# Substitutions in a minibinder against a Saprolegniaceae globin domain-containing protein

The target is a globin domain-containing protein from Saprolegniaceae.

Target sequence: MGSKGSRIKGPRTMDSGANDSKYPSTPFRSHGFATPDEVHHYLPANFPIFPTLNSVYMAECIRTWKDICTANTEKMKEYDKQGIILFQDEFFHRLIQRDASIELVFPSIKKRAEVLVSAMSFMLQGTNESSEVTMNRARHLGHMHRSLTKVRPHHFAAYSSTCIEVIMYWLGGESTPNIGEAWSNLIGFHLKYILQAYLYDIVDETEFAQNIVTATTPHN

Starting minibinder sequence: GEEELVRYFKFAIPTATEDEARELARFIIGDEAALEGEDDESEEERERDRAFLIELLNRLMEKILNQ

A model of the two together, with the target as the first chain:
């Protein structure tokens, strides 16, 4: 009675996405998110520990970003140039001084321009969006960054810190503590949830410094 | 590739149309091709690229800034 020992290649795939179909909105340990301590390690010290989003913060960020884009700050008028050009040049000058490996991630002026457009659009969209929706978008963006081989964990903090510094720099004497609070909460909220998804199961921090070119770590 | 970038930009910039996301994707792909040469751009090419960036940024930002 025949042993049909040879197996037809079973279609039962190799478990891609095996757990996602059953997933509820459950606690974090089953979802592949970094712990609060891991996220905190990569947050700059000057960001809020518990960043929040609200319509007041969003309105302040949109208003001041419009002032920068239109070169409508007193400081920008001194240079007689387009606001976004002034912003991009100062931003990448400071970011590269802070971390020269950024040149590997953003090697050209066109790529640098694209990332600024994407980052500002992502953070400033949706004035009526709930913070839960924003959190979920930010987590998904963090997950997408895991496949980018030139991105390293410390790049997020460098980018985020430089971003608020340059915003406040171009606002100059028109900056206020309330504007700083709004931007630090907006950027900090996105950074927190991006890192939460990005850092899961990544190689420990002592190894990321050796391997600027790749952020690939085994994931399971 | 272009389709992967289009998907990324539609996610990162949800208010962008598919045509706008594709325009961005093509902008980046053209730049990557130029980088393979490693040649410095002329001053005129740099100014054209900046003008394109400003126009594209203004188009994408108007949806957000005027909401």

All structures and binding outcomes here are computed predictions, not experimental measurements.

## 1. R50Y

The R50Y mutant is predicted to bind far more tightly than the starting design. In binder helix 3, R50 only grazes target I109, whereas Y50 rests against both I109 and K110 of the target. An aromatic ring probably suits these aliphatic side chains better than arginine does, and it removes a positive charge near a lysine. This mutant becomes the baseline, the best design so far, on which further substitutions are made.

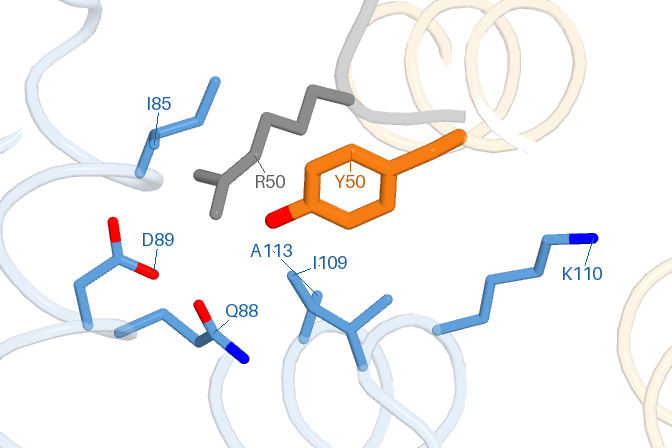
R50Y near target I85, Q88, I109 and K110, with the old side chain in gray, the new one in orange and target residues in blue. Dashes in these pictures mark polar contacts in a single prediction; some don't hold up in repeat predictions, and the text doesn't count them.

## 2. F9Y and A12V

Introducing F9Y and A12V into helix 1 is expected to raise binding to the target. Binder Y9 keeps the ring contact with target E114 and adds a hydrogen bond to it. Binder V12 retains the backbone hydrogen bond with target F122, now also lies against that residue, and gains a hydrogen bond from its backbone to target Q125. Either substitution could account for the gain, and both enter the baseline.

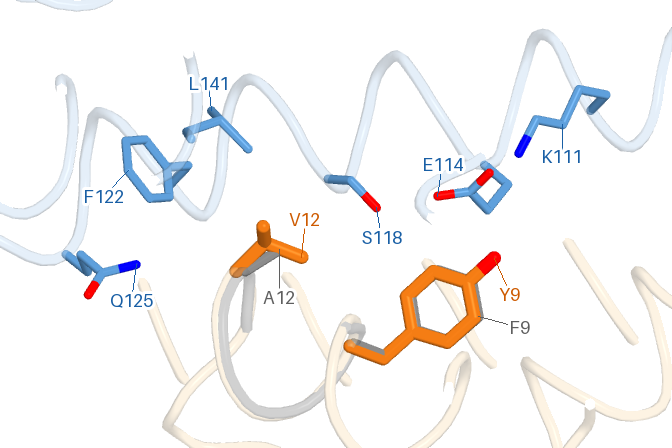
F9Y and A12V near target E114, S118, F122 and Q125.

## 3. F11L and I54R

With F11L and I54R, predicted affinity holds at about the baseline level. In helix 1, binder F11 touches target F122, H140, L141 and M144, while the smaller leucine reaches only F122 and H140. In helix 3, binder position 54 trades contact with target I85 for contact with I84 and a hydrogen bond to Q88. A loss at one site may offset a gain at the other. Neither substitution is kept.

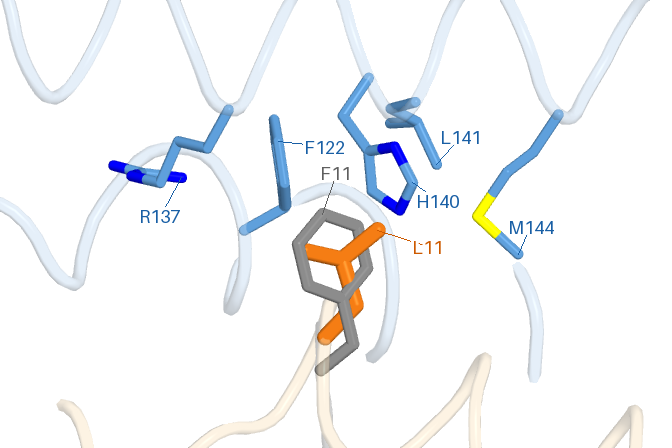
F11L beside target F122, R137, H140, L141 and M144.

## 4. I28K and D31T

As a result of I28K and D31T in helix 2, modelled affinity toward the target falls below the baseline. Binder I28 lies against target K111 and E114, but lysine gives up that packing and brings a like charge close to K111. Binder T31 stays against target K110 but lacks the aspartate's hydrogen bond to target S108. Repulsion and the missing bond are both plausible causes, and the baseline stands.

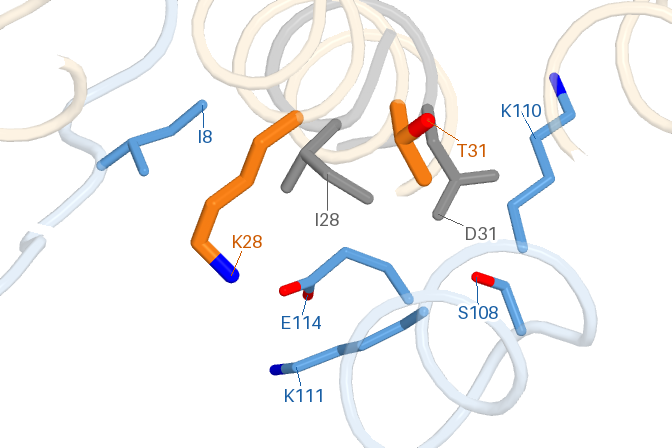
I28K and D31T near target S108, K110, K111 and E114.

## 5. Y50M and L57M

The affinity of the Y50M and L57M mutant is estimated to be lower than that of the baseline. In helix 3, binder M50 still touches target I109, and binder M57 keeps target A113 and V117 but loses E114. New contacts with target K110, including a salt bridge from binder E41, do not appear to compensate. Flexible methionines may fit this surface less well than a ring and a branched chain. Both are discarded.

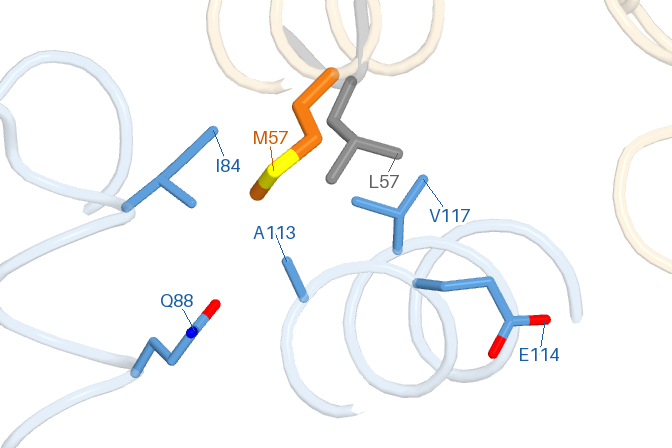
L57M beside target A113, E114 and V117.

## 6. V12P and N58T

For V12P and N58T, the computed affinity marks a decline from the baseline. Binder P12 preserves the backbone hydrogen bonds to target F122 and Q125 and adds contact with S118, although neighbouring binder I13 loses target S121. In helix 3, N58T removes a hydrogen bond to target Q82, leaving only a glancing contact with I84. That loss, or strain from proline at the end of helix 1, may be responsible. The baseline is unchanged.

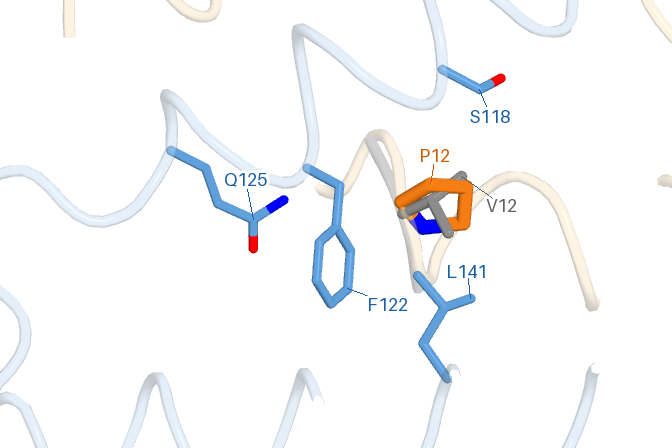
V12P near target S118, F122, Q125 and L141.

## 7. Y9A and L53Y

The Y9A and L53Y mutant is predicted to bind more loosely than the baseline. Alanine at binder position 9 forfeits both the hydrogen bond and the packing with target E114. In helix 3, binder Y53 maintains the leucine's contact with target K110 and adds a hydrogen bond to its backbone. Removal of the Y9 ring is the likelier cause, though the pair does not isolate it. Neither is carried forward.

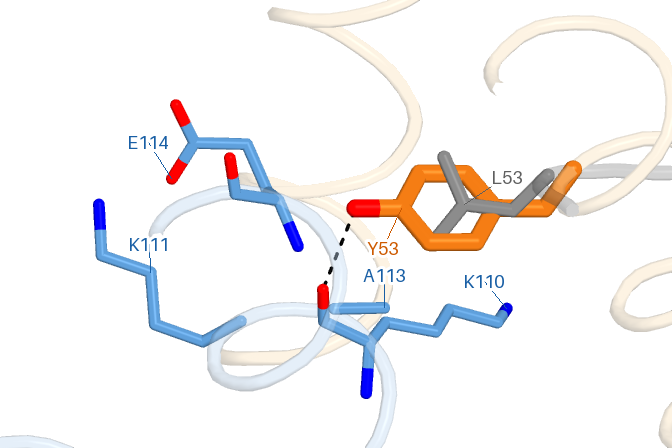
L53Y near target K110, K111, A113 and E114.

## 8. F52G and I64T

Introducing F52G and I64T into helix 3 is expected to strengthen binding relative to the baseline. Binder position 52 has no persistent target contact with either residue. Binder T64 remains against target S121 and L124 but releases Q125, which now hydrogen bonds to binder Q67 instead of the V12 backbone. A small polar side chain may suit this partly polar patch, but the contacts do not clearly explain the gain. Both substitutions join the baseline.

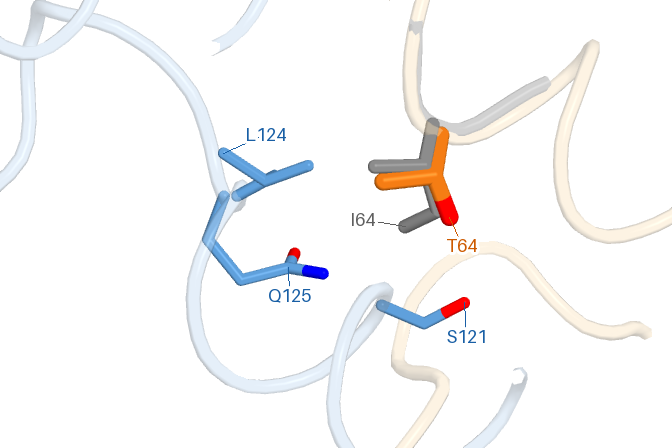
I64T beside target S121, L124 and Q125.

## 9. E4S and Y9Q

As a result of E4S and Y9Q in helix 1, predicted affinity decreases. Binder position 4 makes no lasting contact with the target before or after. Binder Q9 still hydrogen bonds to target E114 but lacks the packing that tyrosine supplies. This suggests that the hydrogen bond cannot stand in for the ring. The baseline is retained.

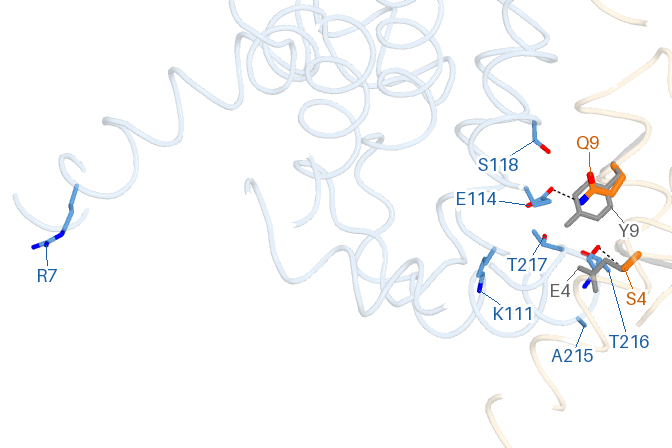
E4S and Y9Q with target R7, K111, E114 and S118.

## 10. Y9I and L53I

With Y9I and L53I, the binder loses computed affinity toward the target. Binder I53 touches target K110 just as leucine does, while binder I9 leaves target E114 and finds no stable replacement. Hydrophobicity alone therefore seems insufficient at position 9, where a short, branched side chain lacks the reach and flat face of a ring. The baseline keeps Y9 and L53.

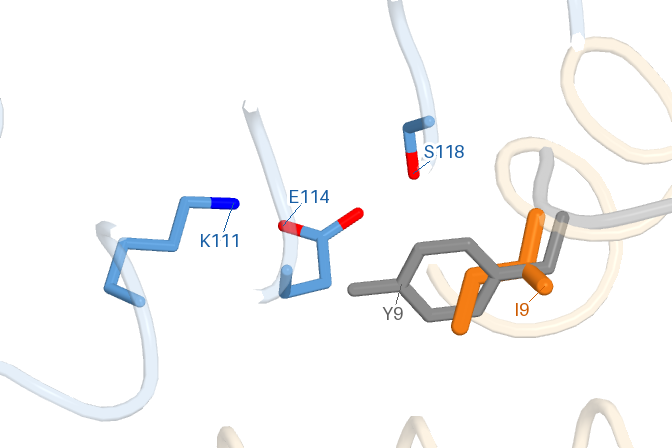
Y9I near target K111, E114 and S118.

## 11. L5Y and V12Q

The affinity of the L5Y and V12Q mutant is estimated to be close to that of the baseline. Binder position 5, in helix 1, does not engage the target consistently in either form. Binder Q12 preserves the backbone hydrogen bond and packing with target F122 and extends to S118 and L141. A longer polar side chain appears to be tolerated here without evident benefit. Neither substitution is adopted.

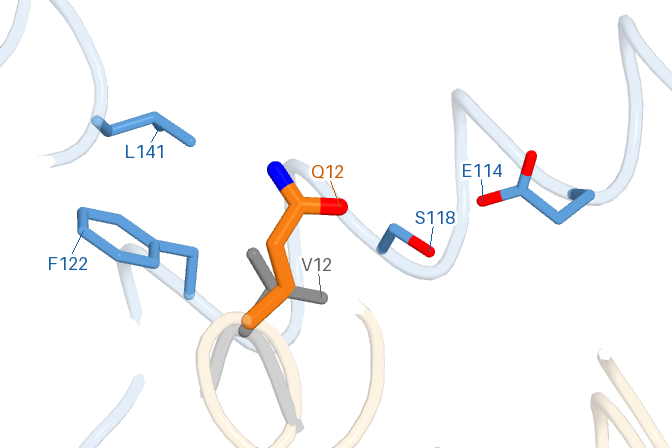
V12Q beside target S118, F122 and L141.

## 12. V12S and I28W

For V12S and I28W, the prediction is a drop in affinity from the baseline. Binder S12 keeps the backbone hydrogen bond to target F122 but no longer nestles against it. Binder W28 spreads from target E114 onto K111 and V115, while binder Y9 loses its packing with E114. The bulky indole may crowd the tyrosine, or serine may be too small to cover target F122. The pair is set aside.

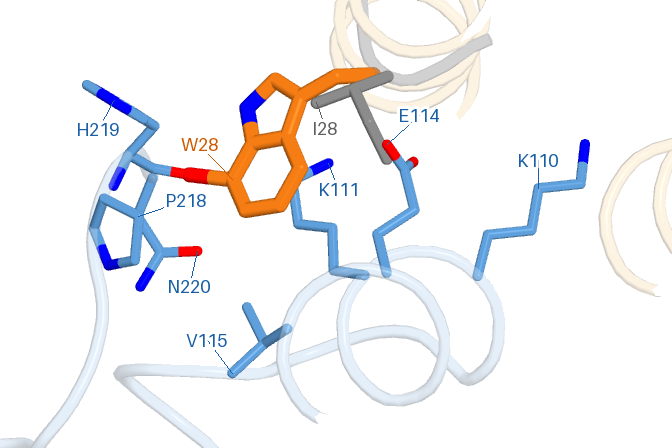
I28W near target K110, K111, E114 and V115.

## 13. E4K and L5A

The E4K and L5A mutant is predicted to bind on par with the baseline. Neither helix 1 position has a lasting target contact before or after, which probably explains why a charge reversal and a shortened side chain are tolerated. Binder I28 regains contact with target K111 without apparent effect. The baseline stays as it is.

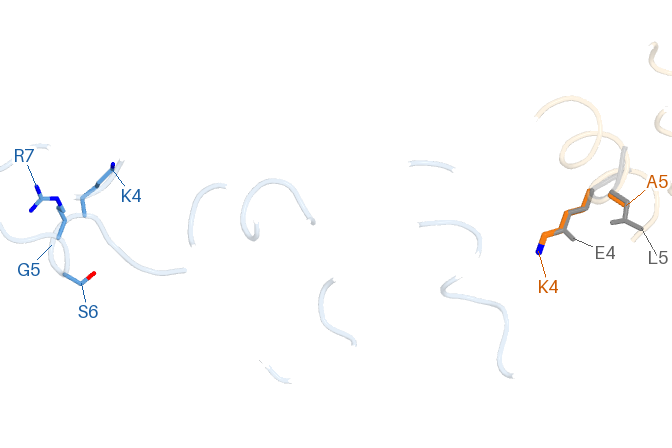
E4K and L5A with target K4, G5, S6 and R7.

## 14. Y9F and L53M

Introducing Y9F and L53M is expected to leave binding about the same. Binder F9 lies against target E114 without the hydrogen bond, and binder M53 touches target E114 as well as K110. Alongside the alanine, glutamine and isoleucine mutants, this suggests that the ring at position 9 matters more than its hydroxyl, although M53 could mask a small loss. Neither substitution enters the baseline.

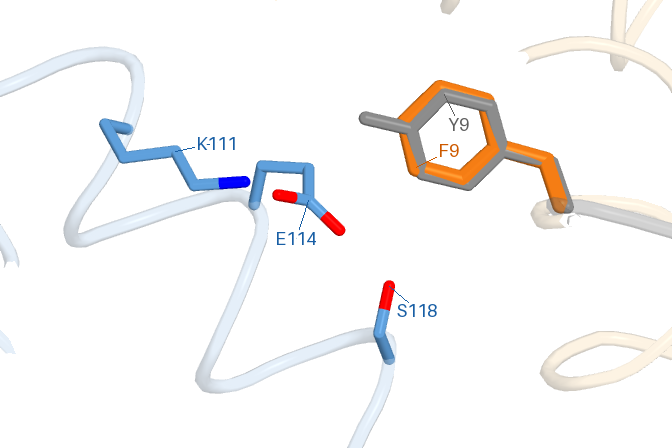
Y9F near target K111, E114 and S118.

## 15. E32R

With E32R in helix 2, modelled affinity holds near the baseline. Binder E32 forms a salt bridge with target K4, whereas arginine makes no sustained target contact. The bridge seems to contribute little, perhaps because K4 lies in a potentially mobile loop near the start of the target chain. E32 is retained.

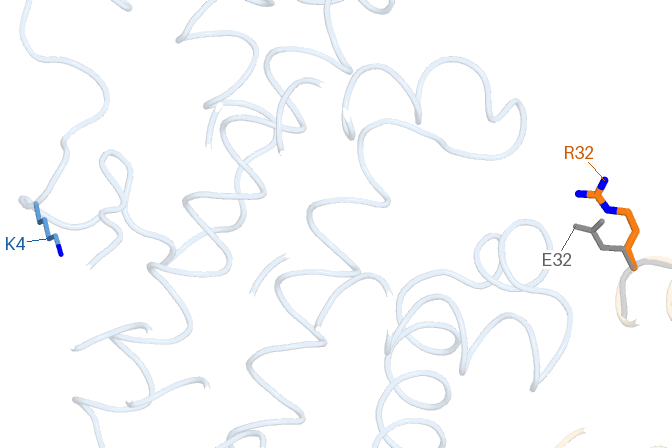
E32R with target K4.

## Best design and predicted preferences of the target

The best design is mutant 8, which carries F9Y, A12V, R50Y, F52G and I64T and is predicted to bind far more tightly than the starting design.

Final sequence: GEEELVRYYKFVIPTATEDEARELARFIIGDEAALEGEDDESEEERERDYAGLIELLNRLMEKTLNQ

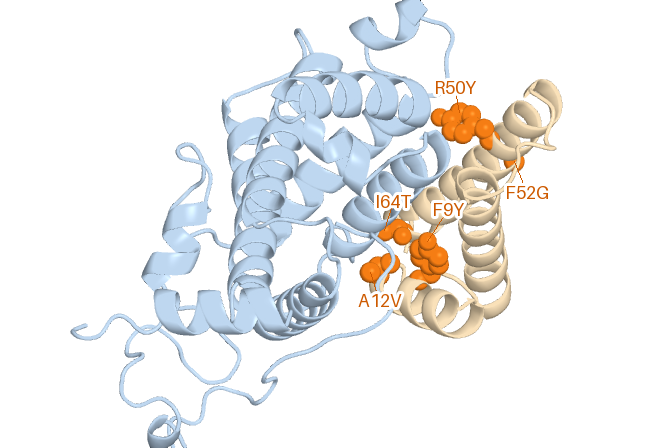
The final complex, with the target in pale blue, the binder in pale orange and side chains that differ from the start as orange spheres.

The predictions favor aromatic rings at binder positions 50 and 9. Y50 has the most direct support, since it gives a large predicted gain on its own; in the final model it covers target I109 and K110 and hydrogen bonds to Q88. At position 9, either tyrosine or phenylalanine appears to suit target E114.

Binder position 12 seems to favor a side chain that reaches target F122 without constraining the backbone, such as valine or glutamine. Binder F11, I13, I28, L57, M61 and L65 supply further nonpolar contact, though their separate contributions are unresolved. Threonine at binder position 64, against target S121 and L124, is favored in combination with G52. Among polar contacts, binder D31 and D49 pair with target K110, and binder N58 hydrogen bonds to target Q82.

On the evidence of paired substitutions, the predictions disfavor a non-aromatic residue at binder position 9, proline or serine at 12, lysine or tryptophan at 28, threonine at 31 or 58, and methionines at 50 and 57. Binder positions 4, 5 and 32 appear tolerant, and added contacts do not by themselves improve predicted binding.